# Fitting a minibinder to glycine cleavage system H protein

A tryptophan on a strand of glycine cleavage system H protein offers a binder its broad aromatic ring, with a tyrosine, serines and charged side chains nearby. Our 89-residue minibinder meets this site with its fourth and fifth helices.

Target sequence: MKKFANYLIVEKENNDYIVSMSPELQDDIGSVWYLKLHEEKSDVSAGEVIIDLEASKTIASIKVPLSGKIIEWNKEAVETPKDLSSASRDKNWLVKMTNVDPKEFENLEDY

Starting binder: SLERRRVNELIEAIKVFYEEGDAAGLIEFFEEEDRRKLEEAVEKVEKKGRDKKRVKNFIEVAEDEKEILSLAELKRMFLIFVVMMALEN

Modelled complex:
């Protein structure tokens, strides 16, 4: 089941949650050449900026769609920013989160 | 076409700026409002070292899209790039 929030796709994987670029966000910002991961953040509240992107149409700040703990960052995208413009989820994912309230996830809009 | 030539010329001016530090040919592409923003950002970037990977990735995006970018789009794209790089410095 895919959820949609803050122009991001959220999917549950076991007890964790994967947050990825959406086609809508990719179309709005264009091709990404730079991203900054706010890796100092771990425990976050929904709406906090966690990633900044620079792309061909504009800049964007990624706001985390759920409160919880970030346990993985897509660091390969830092080396290859065009991965975030890919249609492949293996490339366009952003963070993996845990300690998310399942009700908060269930309340997100269906994708 | 003239627009394709101008796009290519701007991409080359961007490369000269980052390889040689010479922004003169680059700045002439911009109108008064954006030129001031660009000049301020260029000075900040020149004062501090450049992020070579970020520059490489930007140039790669510009080269990949040069046949479809308008001159106006490339100018906006570069202004975003240089201002954002200056802010992190």
């Amino acid at each position: 089941m895919k959820k949609f929030a803050n122009y991001l796709i959220v999917e549950k994987e076991n007890n964790d949650y994967i947050v990825s670029m959406s086609p809508e966000l990719q179309d709005d910002i264009g091709s990404v050449w730079y991203l900054k991961l706010h890796e100092e953040k771990s425990d976050v509240s929904a709406g906090e900026v966690i990633i900044d992107l620079e792309a061909s149409k504009t800049i964007a700040s990624i706001k985390v769609p759920l409160s919880g703990k970030i346990i993985e960052w897509n660091k390969e995208a830092v080396e290859t920013p065009k991965d975030l413009s890919s249609a492949s989820r293996d490339k366009n994912w952003l963070v993996k989160m845990t300690n998310v309230d399942p009700k908060e996830f269930e309340n997100l809009e269906d994708y | 076409s003239l627009e394709r030539r101008r796009v290519n010329e701007l991409i080359e001016a961007i490369k000269v700026f980052y390889e040689e530090g010479d922004a003169a040919g680059l700045i002439e592409f911009f109108e008064e409002e954006d030129r001031r923003k660009l000049e301020e950002a260029v000075e900040k970037v020149e004062k501090k070292g450049r992020d070579k990977k970020r520059v490489k990735n930007f140039i790669e995006v510009a080269e990949d899209e040069k046949e479809i970018l308008s001159l106006a789009e490339l100018k906006r794209m570069f202004l975003i790039f240089v201002v954002m790089m200056a802010l992190e410095n």

All structures and binding effects here come from calculation, not experiment.

That tryptophan is the target's Trp33, and the starting binder surrounds it with Asn57, Phe58, Val61, Ile80 and Phe81. Every mutation is in the binder, and each candidate is built from and compared with the current lead, the best design so far.

## Around Trp33 and its neighboring strands

Binder Val61, on helix 4, rests against target Ser31 and Trp33. What happens if we change valine 61 to tyrosine?

Prediction: The candidate ranks far lower, and no reliable bound arrangement emerges. The space probably suits a compact nonpolar group and cannot take a ring.

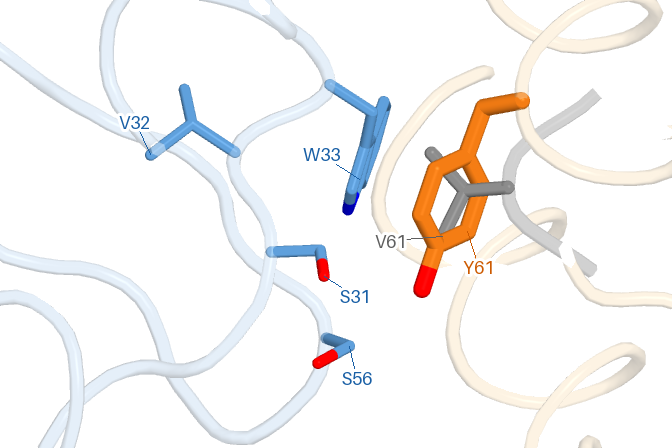
Valine 61 to tyrosine, with the old side chain gray, the new one orange, and target Ser31, Trp33 and Ser56 blue. Only one of the repeated predictions is pictured each time, with dashes for its possible hydrogen bonds; the text follows the consensus of the predictions, so the two can differ.

Binder Glu88 lies in a loop and only grazes target Tyr34. What would you expect from glutamate 88 to isoleucine?

Prediction: The ranking is essentially unchanged, so the current lead stays. Isoleucine finds no lasting partner, suggesting that a nonpolar group has little to grip here.

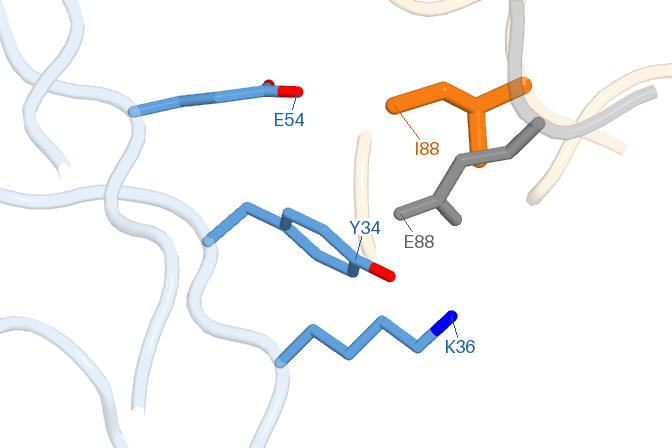
Glutamate 88 to isoleucine, with target Tyr34, Lys36 and Glu54.

Return to the binder's valine against target Ser31 and Trp33. How does valine 61 to asparagine fare?

Prediction: It is computed to be strongly unfavorable, again without a dependable placement on the target. Asparagine is near valine in size but polar, so this position seems to need nonpolar character as well as fit.

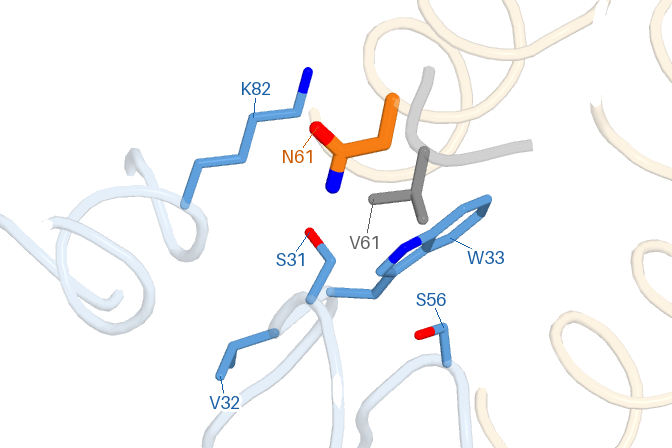
Valine 61 to asparagine, with target Ser31, Trp33 and Ser56.

From helix 5, binder Phe81 leans on target Trp33. What follows from changing phenylalanine 81 to methionine?

Prediction: This candidate ranks far higher and becomes the current lead. Methionine still contacts Trp33, and an aliphatic chain may settle against it more easily than a rigid ring does. Elsewhere, binder Glu65 gains a hydrogen bond to target Ser56, binder Met84 leaves target Ile59, and binder Glu88 approaches the similarly charged target Glu54.

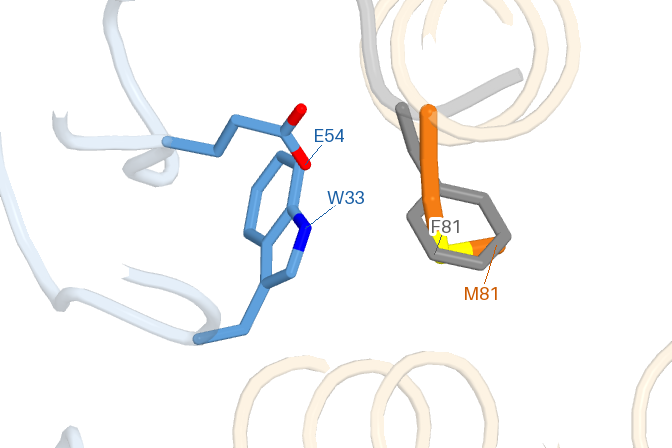
Phenylalanine 81 to methionine, with target Trp33 and Glu54.

Binder Met84 touches target Glu54, binder Glu88 sits near it, and binder Val83 has no regular target partner. What if we combine valine 83 to isoleucine, methionine 84 to arginine and glutamate 88 to aspartate?

Prediction: The candidate comes out about level and is set aside. Binder Arg84 forms a salt bridge with target Glu54 and touches target Ile59. The new aspartate skims target Tyr34, while the isoleucine stays unengaged. An added salt bridge does not guarantee a better rank.

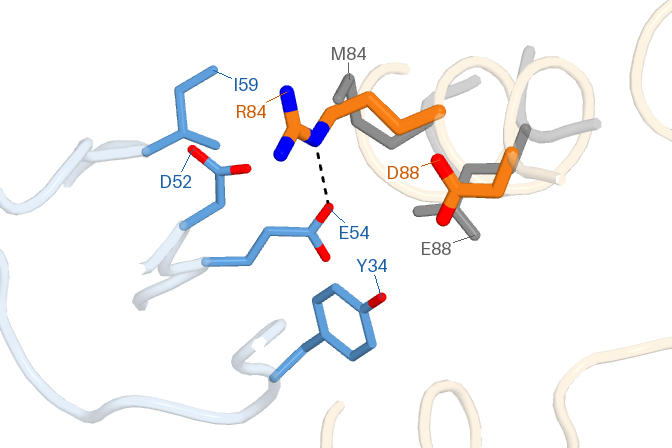
Methionine 84 to arginine and glutamate 88 to aspartate, with target Tyr34, Glu54 and Ile59.

## Along helix 4

Binder Arg54 lies against target Tyr34 and forms a salt bridge with target Glu54. Farther along, binder Asp64 brushes target Lys82, and binder Glu65 hydrogen-bonds to target Ser31 and Ser56. How do arginine 54 to methionine, aspartate 64 to glutamate and glutamate 65 to methionine fare together?

Prediction: They rank far worse, with no trustworthy model of the complex. Losing polar partners is a plausible cause, but this candidate cannot tell us which mutation matters.

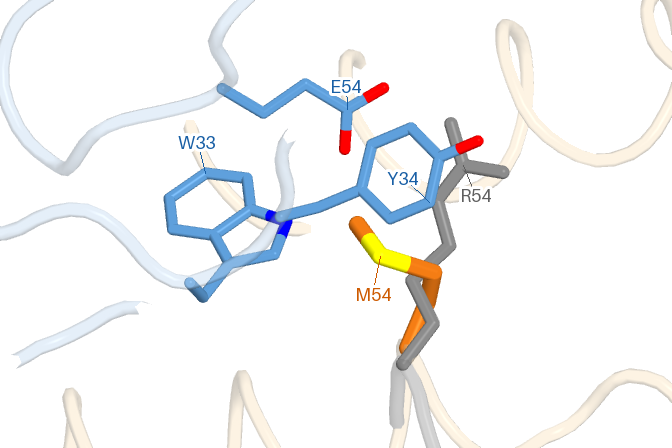
Arginine 54 to methionine, overlaid on the earlier design's pose, with target Trp33, Tyr34 and Glu54.

Binder Asn57 touches target Trp33 and Pro81, and binder Phe58 also meets Trp33. On helix 5, binder Arg76 hydrogen-bonds to the backbone of target Lys57. What about asparagine 57 to phenylalanine, phenylalanine 58 to isoleucine and arginine 76 to aspartate?

Prediction: This combination comes out far behind. Both new nonpolar residues keep the old contacts, and binder Phe57 also reaches target Glu79. However, the hydrogen bond to Lys57 disappears, as does that between binder Glu65 and target Ser56. Those losses or a poorer fit around Trp33 could be responsible.

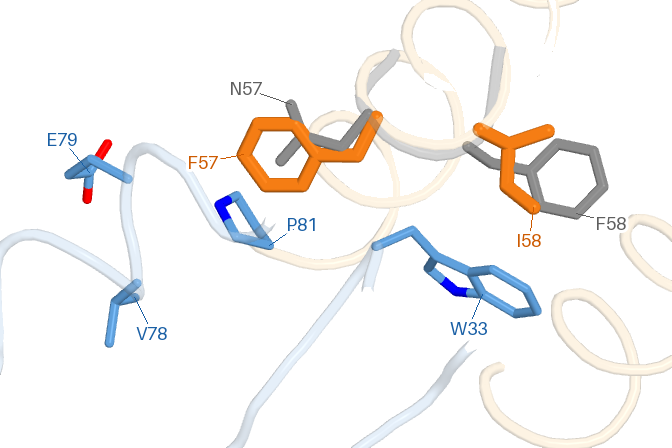
Asparagine 57 to phenylalanine and phenylalanine 58 to isoleucine, with target Trp33, Glu79 and Pro81.

Consider the binder's arginine beside target Tyr34 and Glu54. Where would you place arginine 54 to leucine?

Prediction: It is expected to reduce affinity sharply. Leucine nestles against target Trp33 and Tyr34, and nearby contacts rearrange, with binder Ile80 and Met84 reaching Trp33 as binder Asn57 leaves it. The new packing apparently cannot replace the salt bridge.

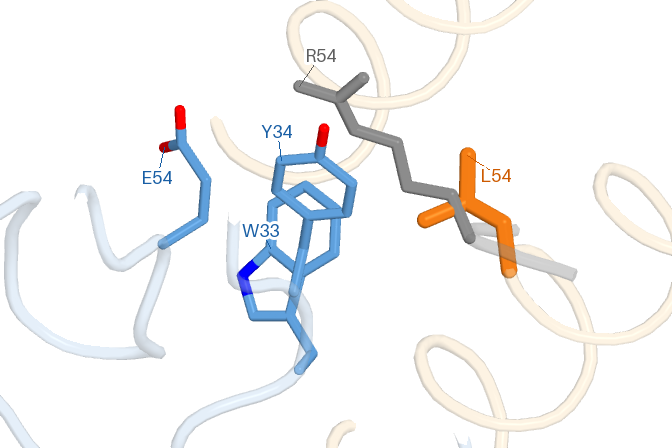
Arginine 54 to leucine, with target Trp33, Tyr34 and Glu54.

Binder Ile59 shares this helix but makes no sustained contact with the target. What does isoleucine 59 to leucine do?

Prediction: It ranks about the same and is not kept. Leucine also stays off the target. Binder Glu65 loses its hydrogen bond to target Ser56, hinting that this bond contributes little.

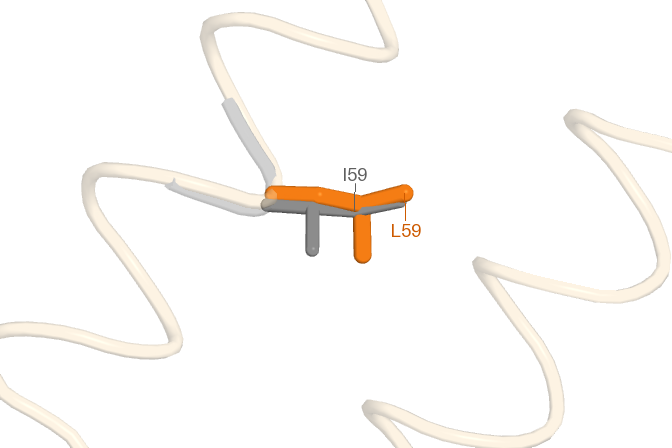
Isoleucine 59 to leucine, with no target residue near enough to draw.

Binder Arg54 still engages target Tyr34 and Glu54. What happens with arginine 54 to methionine alone?

Prediction: The candidate ranks far lower and cannot be placed reliably. Methionine is long but uncharged, which again points to the salt bridge. This mutation could by itself account for the result of the earlier combination containing it.

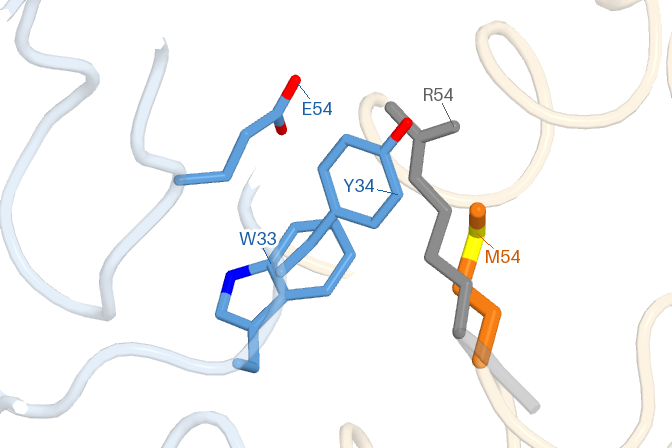
Arginine 54 to methionine, with target Trp33, Tyr34 and Glu54.

## The polar rim and the aromatic center

Binder Lys53 makes both a salt bridge and a backbone hydrogen bond with Glu79, on a target helix. How does lysine 53 to leucine compare?

Prediction: It is computed to be favorable and joins Met81 in the current lead. Leucine lies against Glu79, while binder Arg76 loses its bond to target Lys57. A salt bridge at the rim may be worth little in competition with water, and leucine may offer useful packing and helix stability.

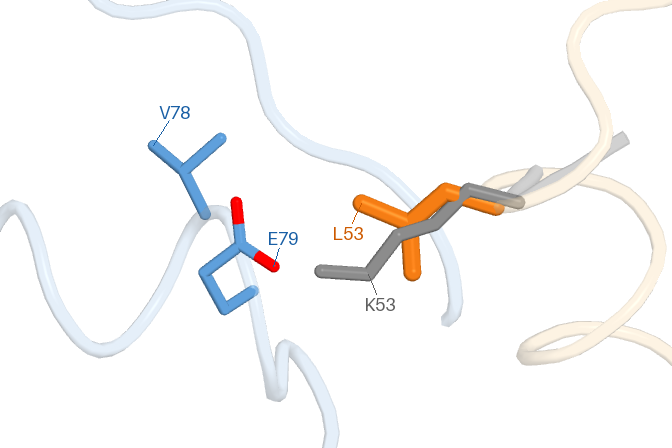
Lysine 53 to leucine, with target Val78 and Glu79.

Binder Glu65 now hydrogen-bonds only to Ser31, in a target loop. What do you expect from glutamate 65 to tryptophan?

Prediction: The candidate falls far behind, although tryptophan both hydrogen-bonds to Ser31 and presses against it. The contacts do not explain this; bulk is one possibility.

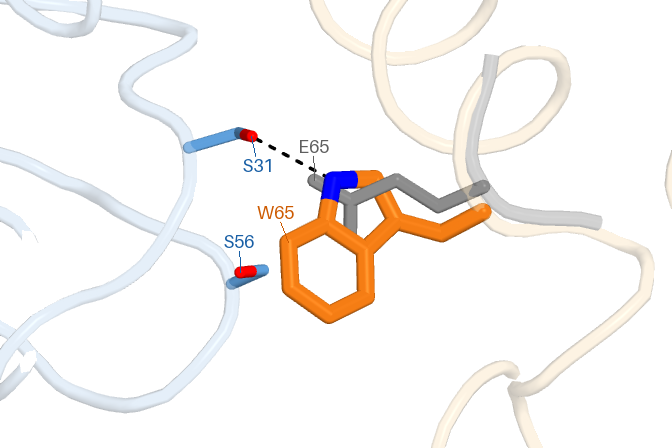
Glutamate 65 to tryptophan, with target Ser31 and Ser56.

Binder Met81 sits against target Trp33. What comes of changing methionine 81 to leucine?

Prediction: The two rank about equally, and methionine stays. Leucine keeps the Trp33 contact, suggesting that a medium-sized aliphatic chain matters more than sulfur does.

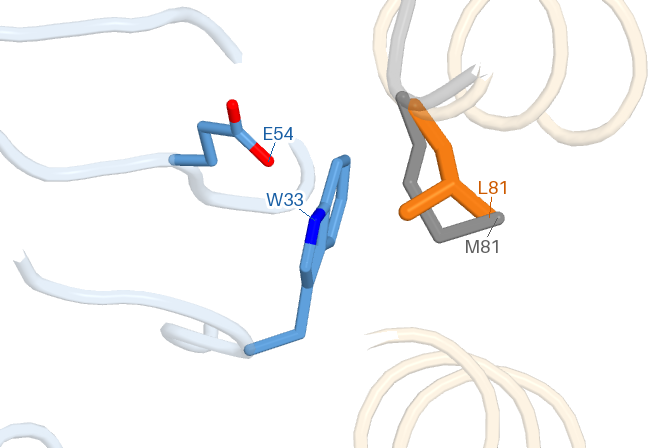
Methionine 81 to leucine, with target Trp33 and Glu54.

Binder Arg54 pairs its contact on target Tyr34 with a salt bridge to target Glu54. How does arginine 54 to tyrosine perform?

Prediction: It ranks much worse, despite touching target Trp33, Tyr34 and Glu54 and hydrogen-bonding to that glutamate. A neutral hydrogen bond seems a poor substitute for a positive charge here.

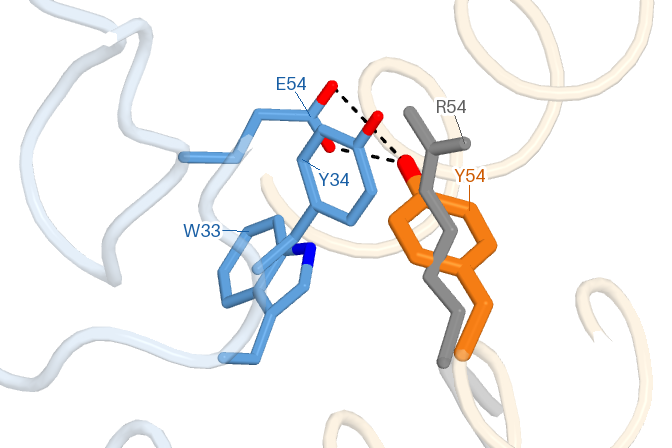
Arginine 54 to tyrosine, with target Trp33, Tyr34 and Glu54.

The binder's Leu26, on helix 2, and Glu32, in a loop, have no persistent target contacts, while its Glu88 lies near target Glu54. What results from leucine 26 to alanine, glutamate 32 to glycine and glutamate 88 to aspartate?

Prediction: The candidate comes out ahead, and all three mutations enter the current lead. Binder Asp88 just brushes target Tyr34, and binder Glu60 gains a salt bridge with target Lys82. Less repulsion from Glu54 may help, but aspartate also appears in an earlier combination that ranks level, so no single mutation can take the credit.

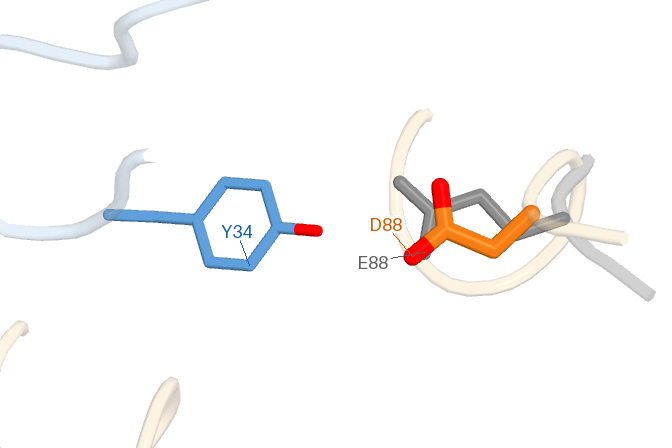
Glutamate 88 to aspartate, with target Tyr34.

In this lead, binder Arg54 keeps its contacts with target Tyr34 and Glu54. What is the effect of arginine 54 to glycine?

Prediction: It is expected to reduce affinity greatly. Glycine scarcely reaches target Trp33, the arginine's contacts vanish, and binder Glu60 loses its bridge to target Lys82. Besides removing the charge, glycine may loosen the helix.

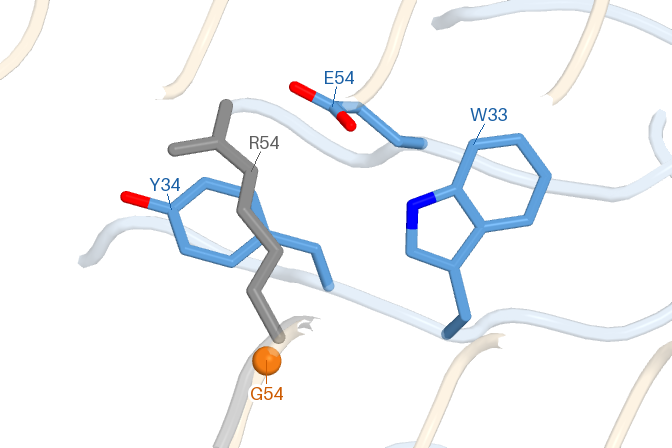
Arginine 54 to glycine, with target Trp33, Tyr34 and Glu54.

Binder Glu65 still hydrogen-bonds to target Ser31. Where does glutamate 65 to glutamine land?

Prediction: It ranks roughly level, so glutamate stays. Glutamine preserves the hydrogen bond at a similar size, suggesting that the charge is dispensable.

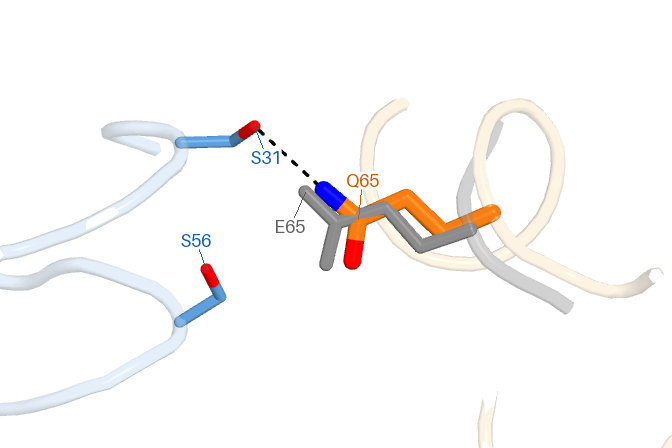
Glutamate 65 to glutamine, with target Ser31 and Ser56.

## The whole interface

The best design ranks far higher than the start, and its interface is predicted with confidence. It carries phenylalanine 81 to methionine, lysine 53 to leucine, leucine 26 to alanine, glutamate 32 to glycine and glutamate 88 to aspartate.

Final binder: SLERRRVNELIEAIKVFYEEGDAAGAIEFFEGEDRRKLEEAVEKVEKKGRDKLRVKNFIEVAEDEKEILSLAELKRMFLIMVVMMALDN

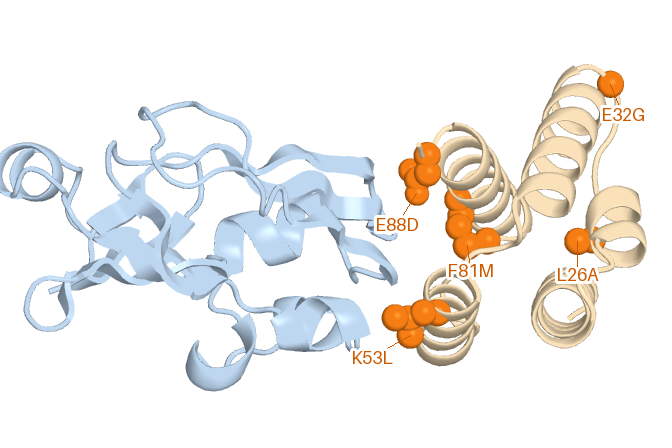
The final complex, with the target pale blue, the binder pale orange and the side chains that differ from the start as orange spheres.

So what does this target want? The predictions favor enclosing its Trp33 with the binder's Asn57, Phe58, Val61, Met77 and Met81. Binder position 61 does best with compact, nonpolar valine, and position 81 with methionine or leucine.

Around that center, they favor binder Arg54 against target Tyr34 and Glu54, glutamate or glutamine at binder position 65 for target Ser31, and leucine over lysine at binder position 53 beside target Glu79. In the final model, binder Met84 also touches target Glu54, and binder Glu60 and Asp64 pair with target Lys82, though no candidate tests these positions alone.

The predictions argue against an uncharged residue at binder position 54, a polar one at 61, and aromatic rings at 61, 65 or 81.